# An antibody Fv against a mycobacterial helix-turn-helix protein

An isoleucine stands out on one helix of this helix-turn-helix protein from Mycobacteriaceae: a branched, oily side chain with lysine, arginine and glutamate close by. The binder is an antibody Fv.

Target sequence: MSMTPQTDQLGEVYMYVRDHKKIVRLMICQEVSQREVSTAAGWKSHSYLGRILRGEVRTLDTDPALRIAHFLKVPVDDLFATKVDKKVVQKGRENRTRGVA

Starting design: VH: QVQLVQSGAEVKKPGSSVKVSCKASGGRSKDVSYGWVRQAPGQGLEWVGSVSPTSGTANYARKFQGRVTITADKSSNIAYMELTSLRFEDTAVYYCARFHELNLSVDPSLLSSGFLVWGQGTTVTVSS VL: QSALTQPPSASGSPGQSVTISCTGTYNDDDGYVSISWYQQHAGKVPKLMIFEDNLRLSGVPDRFSGSKSGNTASLTVSGLQAEDEADYYCSSYINSLRTTVFGGGTKLTVL

The structures and every effect on binding described here come from computational prediction, and none has been measured. Binder residues carry H: for the heavy chain or L: for the light chain, while target residues, such as that isoleucine, Ile28, have no prefix. Numbering runs sequentially along each chain and follows no antibody scheme. Each trial is made on the running best and compared with it.

## CDR-L2 and the heavy-chain loops

What does L:Leu55Lys, in CDR-L2, do to the starting design?

Computed binding goes down. The replacement puts a positive charge where a hydrophobic side chain was, but neither design can be placed reliably on the target, so no contact explains the drop.

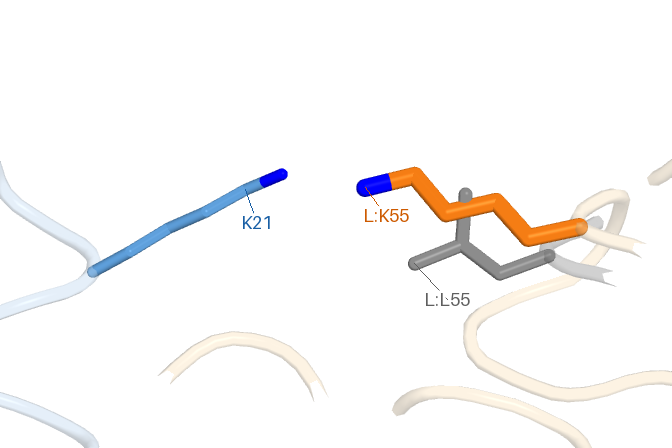
L:Leu55Lys is shown with target Lys21, with the old side chain in gray, the new one in orange and the target in blue. Dashes in these pictures mark polar contacts in a single prediction; the discussion ignores those that don't recur across predictions.

How does the aromatic pair H:Asp31Tyr and H:Leu104Phe fare?

It is expected to reduce affinity. CDR-H1 loses a negative charge, and both it and CDR-H3 gain a bulky ring. With the binding geometry still uncertain, neither replacement can be singled out.

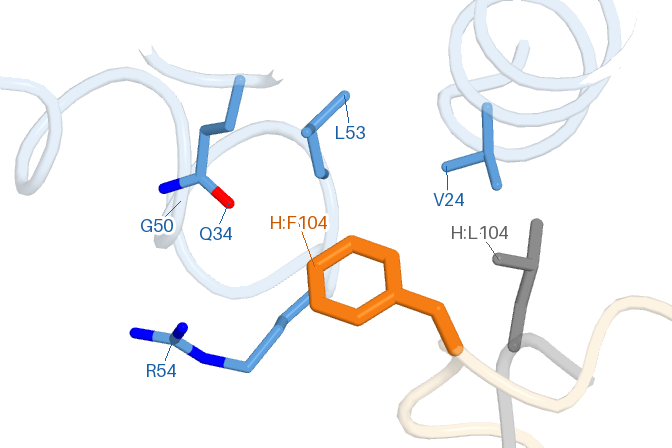
H:Leu104Phe appears with target Val24, Gln34, Leu53 and Arg54.

What follows from H:Arg28Ser together with H:Leu104Ile?

Predicted affinity falls. Serine removes a long, positive side chain from CDR-H1, while isoleucine keeps leucine's size but branches closer to the CDR-H3 backbone. There is no dependable complex in which to trace either effect.

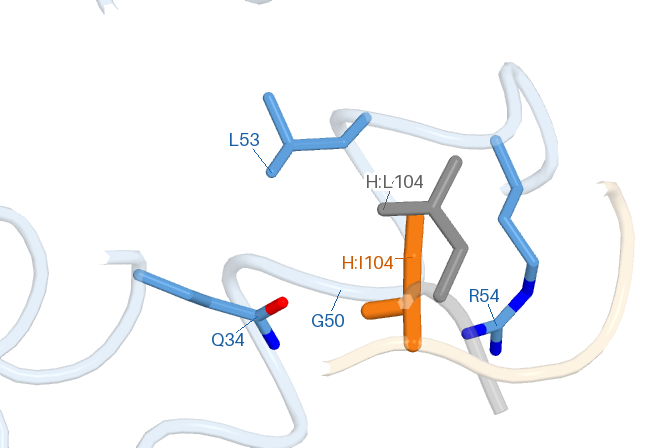
H:Leu104Ile is drawn with target Gln34, Gly50, Leu53 and Arg54.

Does H:Val32Leu, alone in CDR-H1, make a difference?

Computed binding stays about the same. The side chain grows by a carbon and remains hydrophobic, and the Fv still has no settled position. The starting design remains the running best.

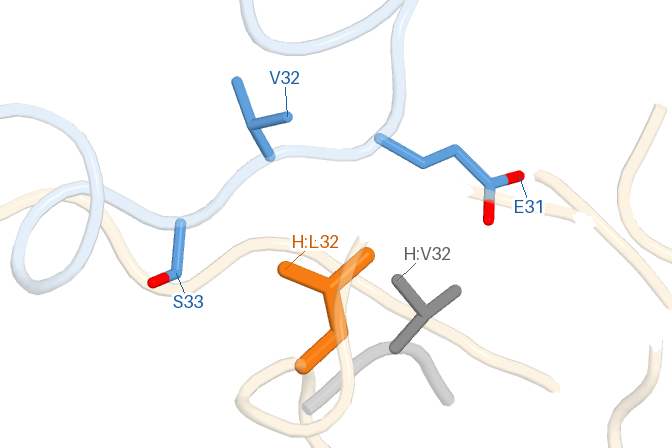
H:Val32Leu is shown with target Glu31, Val32 and Ser33.

## CDR-H3 and its surroundings

What happens when CDR-H3 takes H:Leu102Arg and H:Val106Tyr?

The pair lowers computed binding and is dropped. Aliphatic side chains give way to larger, more polar ones, but the placement on the target is too doubtful to show why that matters.

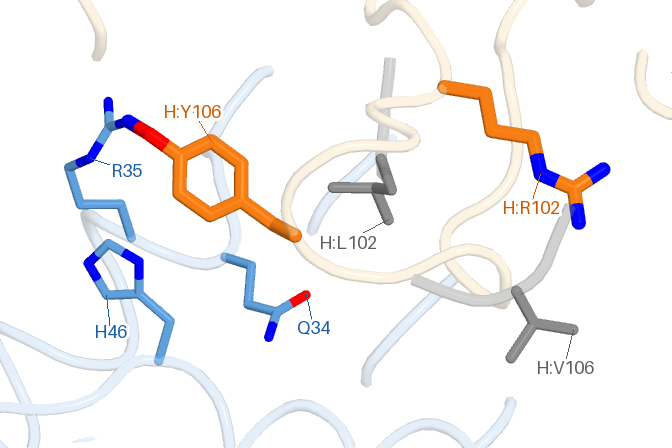
H:Leu102Arg and H:Val106Tyr appear with target Gln34, Arg35 and His46.

How do H:His100Tyr, H:Glu101Met and H:Phe115Leu act together in the same loop?

They are expected to enhance affinity, and all three enter the running best. The Fv now has a credible position, with H:Tyr100 lying against Ile28, a broad ring well suited to covering a hydrophobic side chain. H:Met101 and H:Leu115 make no consistent contact, though they could alter the loop's charge or shape. The gain belongs to the group.

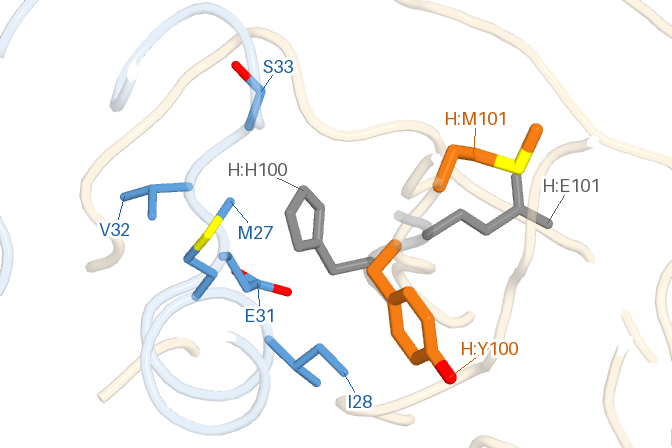
H:His100Tyr and H:Glu101Met are drawn with target Met27, Ile28, Glu31, Val32 and Ser33.

What is the effect of H:Leu116Thr in CDR-H3 with L:Asn54Asp in CDR-L2?

Computed binding goes down sharply, and the pair is set aside. H:Leu116 rests against Ile28 and Cys29 in the running best, whereas L:Asn54 has no regular partner. The variant cannot be placed reliably. Threonine offers less hydrophobic surface, but this trial cannot tie the loss to it.

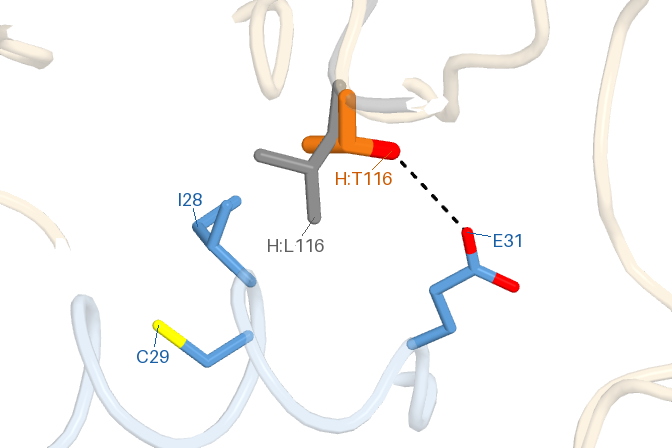
H:Leu116Thr is shown with target Ile28, Cys29 and Glu31.

## CDR-H1 and the target's glutamates

Where do H:Val32Pro and L:Tyr32Asp, in the first CDR of each chain, take the design?

They are expected to reduce affinity greatly. Beforehand, H:Val32 touches Glu31 and L:Tyr32 has no lasting contact with the target; afterwards, the whole arrangement is uncertain. Proline restricts the backbone and aspartate swaps a ring for a charge, so either might disturb the loops. Neither is kept from this trial.

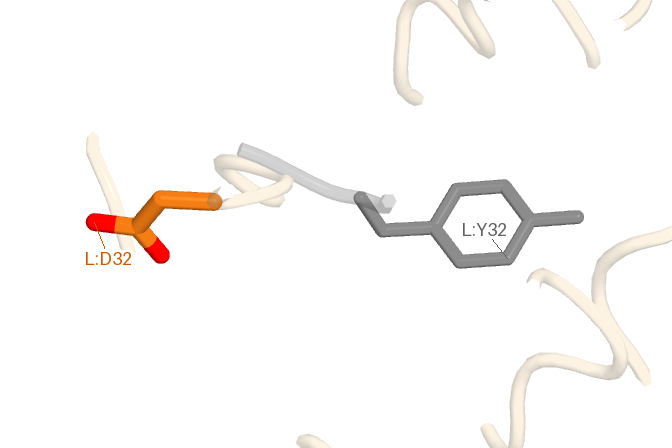
L:Tyr32Asp is shown with no target residue near enough to draw.

What comes of H:Ser29Arg combined with H:Arg98Lys?

Predicted affinity drops steeply, leaving the running best unchanged. H:Ser29 hydrogen-bonds to Glu36, and H:Arg98, at the base of CDR-H3, lies against Glu31 and forms a salt bridge with it. The variant has no well-defined binding mode. Lysine may fail to reproduce arginine's flat, forked pairing with a carboxylate, or arginine may be too large for the serine's place.

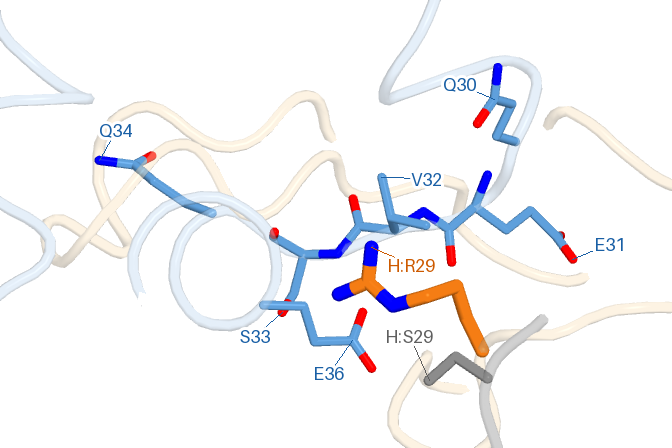
H:Ser29Arg appears with target residues including Gln30, Glu31 and Glu36.

## CDR-L2, CDR-H1 and CDR-H2

How does the design respond to H:Gly114Ala in CDR-H3 with L:Asn54Asp?

Computed binding goes up, and both are carried forward. L:Asp54 just reaches Lys21, a complementary charge, where the asparagine had no steady partner. Elsewhere, H:Asp31 gains a hydrogen bond to Ser33 and contact with Glu36. H:Ala114, like the glycine, makes no stable contact, but may stiffen its loop. The credit cannot be divided, although L:Asp54 evidently does not always bring the loss seen in its earlier pairing.

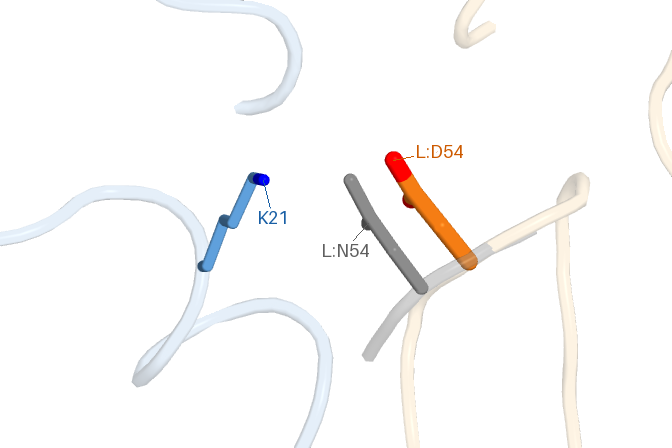
L:Asn54Asp is drawn with target Lys21.

What do H:Asp31His and H:Ser105Thr do?

A large loss of affinity is predicted, so both are discarded. H:Asp31 hydrogen-bonds to Ser33 and forms a salt bridge with Arg35, despite sitting near the like charge of Glu36. In CDR-H3, H:Ser105 has a backbone hydrogen bond with Arg54. The variant loses its clear placement, perhaps because histidine cannot supply the salt bridge, or because branched threonine shifts the loop.

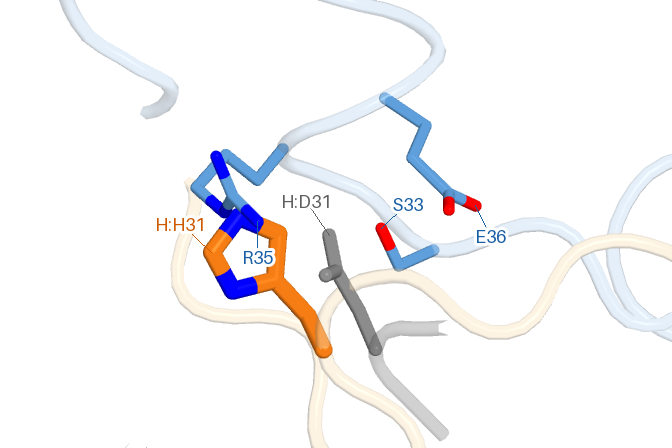
H:Asp31His is shown with target Ser33, Arg35 and Glu36.

Does H:Pro53Ala, in CDR-H2, change anything?

It is expected to enhance affinity and joins the running best. Neither residue touches the target consistently, and the contacts of H:Val2 with Glu31 and H:Asp31 with Glu36 loosen. The benefit belongs to this single replacement, yet the contacts do not clearly explain it. Freeing the backbone from proline's ring may let neighbouring loops settle differently.

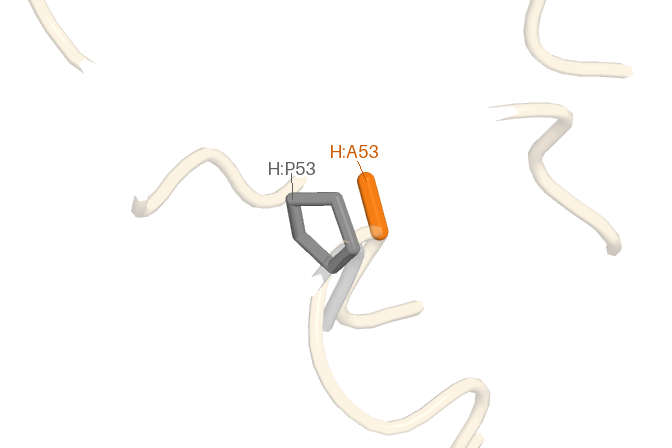
H:Pro53Ala appears without target residues, none being close enough.

What results from pairing H:Val32Pro with L:Asp53Asn in CDR-L2?

Computed binding rises, and the pair is kept. At this stage neither position has a steady target contact, before or after. However, H:Arg28 now lies against Gln30, H:Ser29 meets Glu31, and H:Asp31 is no longer near the negative Glu36. This suggests a better-seated CDR-H1, without showing which replacement is responsible. The proline, earlier part of a steep predicted loss, is tolerated in this setting.

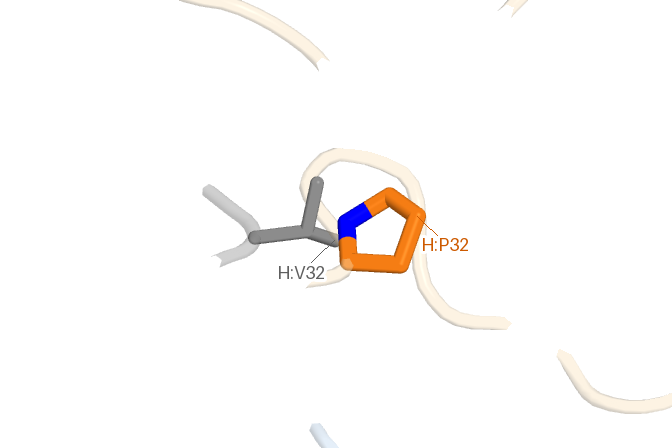
H:Val32Pro is shown with no target residue in drawing range.

## The CDR3 loops and nearby light-chain positions

How do L:Tyr32Asp in CDR-L1 and L:Arg98Gly in CDR-L3 fare?

They are expected to reduce affinity and are not retained. Neither position engages the target steadily in either design, so direct contacts give no explanation. L:Tyr32Asp has now appeared in two losing pairs, which hints that the tyrosine supports the loops, though neither trial isolates it.

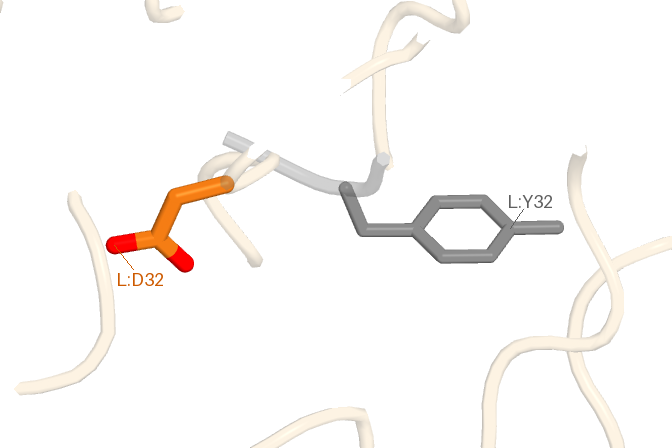
L:Tyr32Asp is drawn with no target residue close by.

What about H:Leu110Ile in CDR-H3 with L:Thr100Phe in CDR-L3?

Computed binding goes down, and the running best stands. Both positions lack regular target contacts, yet the interface shifts. H:Leu102 gains contact with Ile28 and L:Phe51 with Arg25, while H:Arg98 and H:Tyr100 stop packing against Glu31. H:Tyr100 also loses its hydrogen bond to the backbone of Val32. The new packing apparently fails to repay these losses.

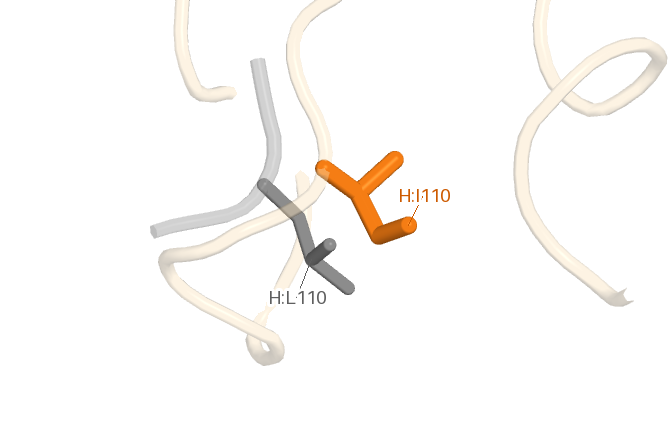
H:Leu110Ile is shown without any nearby target residue.

What happens with the CDR-H3 replacements H:Val106Ser and H:Leu116Thr?

Predicted affinity is essentially unchanged, and they are not adopted. H:Ser106 only grazes Arg54, which the valine rests against. H:Thr116 keeps the leucine's contact with Ile28 but not with Glu31, and H:Tyr100 stops packing against Val32. These contacts seem to allow some trimming, and threonine's earlier showing may reflect its partner replacement or the design around it.

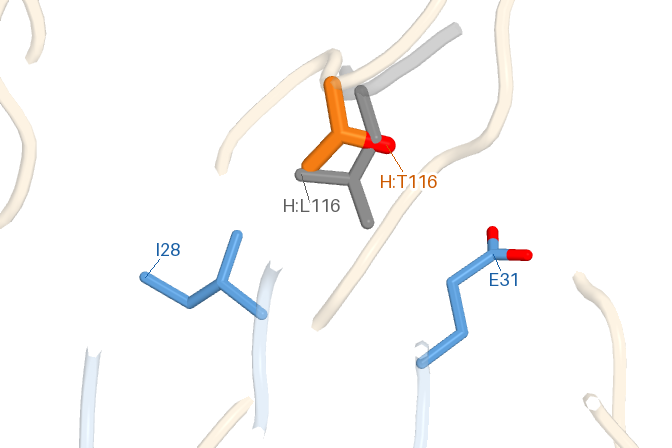
H:Leu116Thr appears with target Ile28 and Glu31.

How do the larger side chains of H:Asn103Tyr in CDR-H3 and L:Ser58Trp in CDR-L2 perform?

Computed binding declines, so both are left behind. H:Asn103 only brushes Gln34 and Arg54, as L:Ser58 does Arg25. In the variant, H:Tyr103 lies against His46 and has a backbone hydrogen bond with Gln34, L:Trp58 meets Cys29, and H:Lys30 gains a backbone hydrogen bond with Glu36. But H:Ser105 and H:Val106 lose their hold on Arg54, suggesting that the new contacts come at the price of displacing CDR-H3.

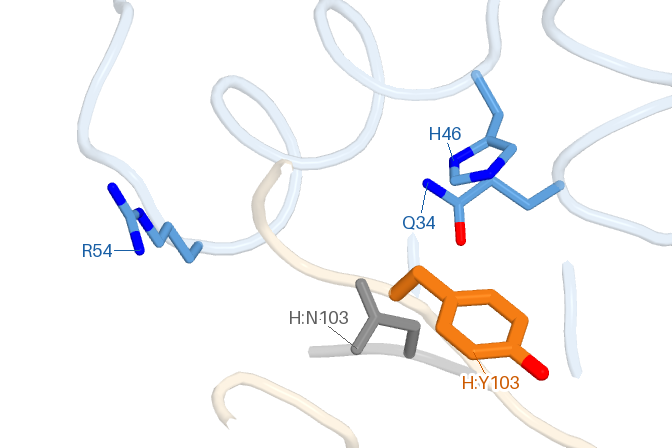
H:Asn103Tyr is drawn with target Gln34, His46 and Arg54.

What does L:Thr99Ile do in CDR-L3?

Computed binding holds roughly level, and threonine stays. Neither side chain makes a persistent target contact, which fits the small consequence of trading a hydroxyl for more hydrocarbon.

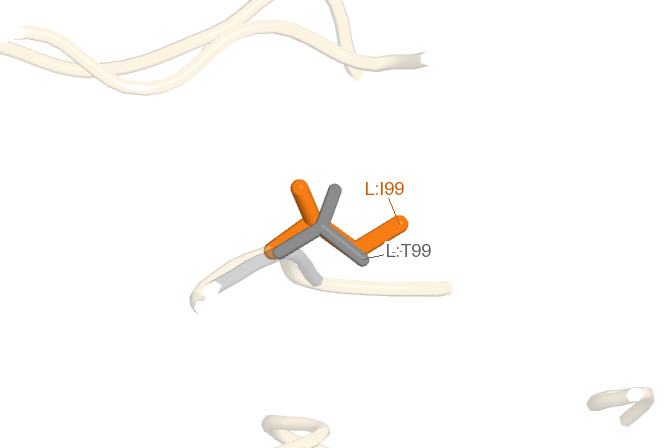
L:Thr99Ile is shown with no target residue near enough to include.

## The whole interface

The overall best design carries H:Val32Pro, H:Pro53Ala, H:His100Tyr, H:Glu101Met, H:Gly114Ala, H:Phe115Leu, L:Asp53Asn and L:Asn54Asp. It is expected to bind far better than the starting design, and its interface is predicted with confidence.

Final design: VH: QVQLVQSGAEVKKPGSSVKVSCKASGGRSKDPSYGWVRQAPGQGLEWVGSVSATSGTANYARKFQGRVTITADKSSNIAYMELTSLRFEDTAVYYCARFYMLNLSVDPSLLSSALLVWGQGTTVTVSS VL: QSALTQPPSASGSPGQSVTISCTGTYNDDDGYVSISWYQQHAGKVPKLMIFENDLRLSGVPDRFSGSKSGNTASLTVSGLQAEDEADYYCSSYINSLRTTVFGGGTKLTVL

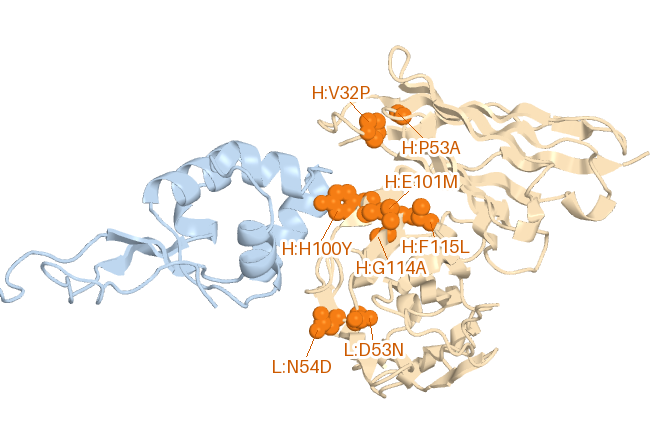
The whole final complex shows the target in pale blue, the binder in pale orange and the side chains that differ from the start as orange spheres.

The predictions favor a hydrophobic and aromatic cover for Ile28, built from H:Tyr100, H:Leu116, L:Leu57 and the framework residue L:Phe51. L:Leu55 extends it along the helix over Lys21, Val24 and Arg25. Threonine appears tolerable in place of H:Leu116 in one setting.

Around that patch, they favor matched charges and hydrogen bonds. H:Arg98 forms a salt bridge with Glu31, and L:Asp54 with Lys21. H:Tyr100 bonds to the backbone of Val32, and L:Arg56 has a backbone hydrogen bond with Arg25. The long H:Arg28 reaches Gln30 and the backbone of Phe71, despite the nearby Lys73. Along CDR-H3, the favored side chains are aliphatic or small: H:Leu102 on Gln34, H:Leu104 on Leu53, and H:Ser105 and H:Val106 at Arg54.

The predictions argue against adding aromatic bulk to that stretch of CDR-H3, putting lysine in place of L:Leu55, or disturbing the contacts around Glu31. They also lean toward keeping H:Asp31 and L:Tyr32. Of these cautions, only the one on L:Leu55 rests on a single replacement. Finally, they favor alanine over proline at H:53, so positions that may shape a loop deserve attention alongside those that touch the target.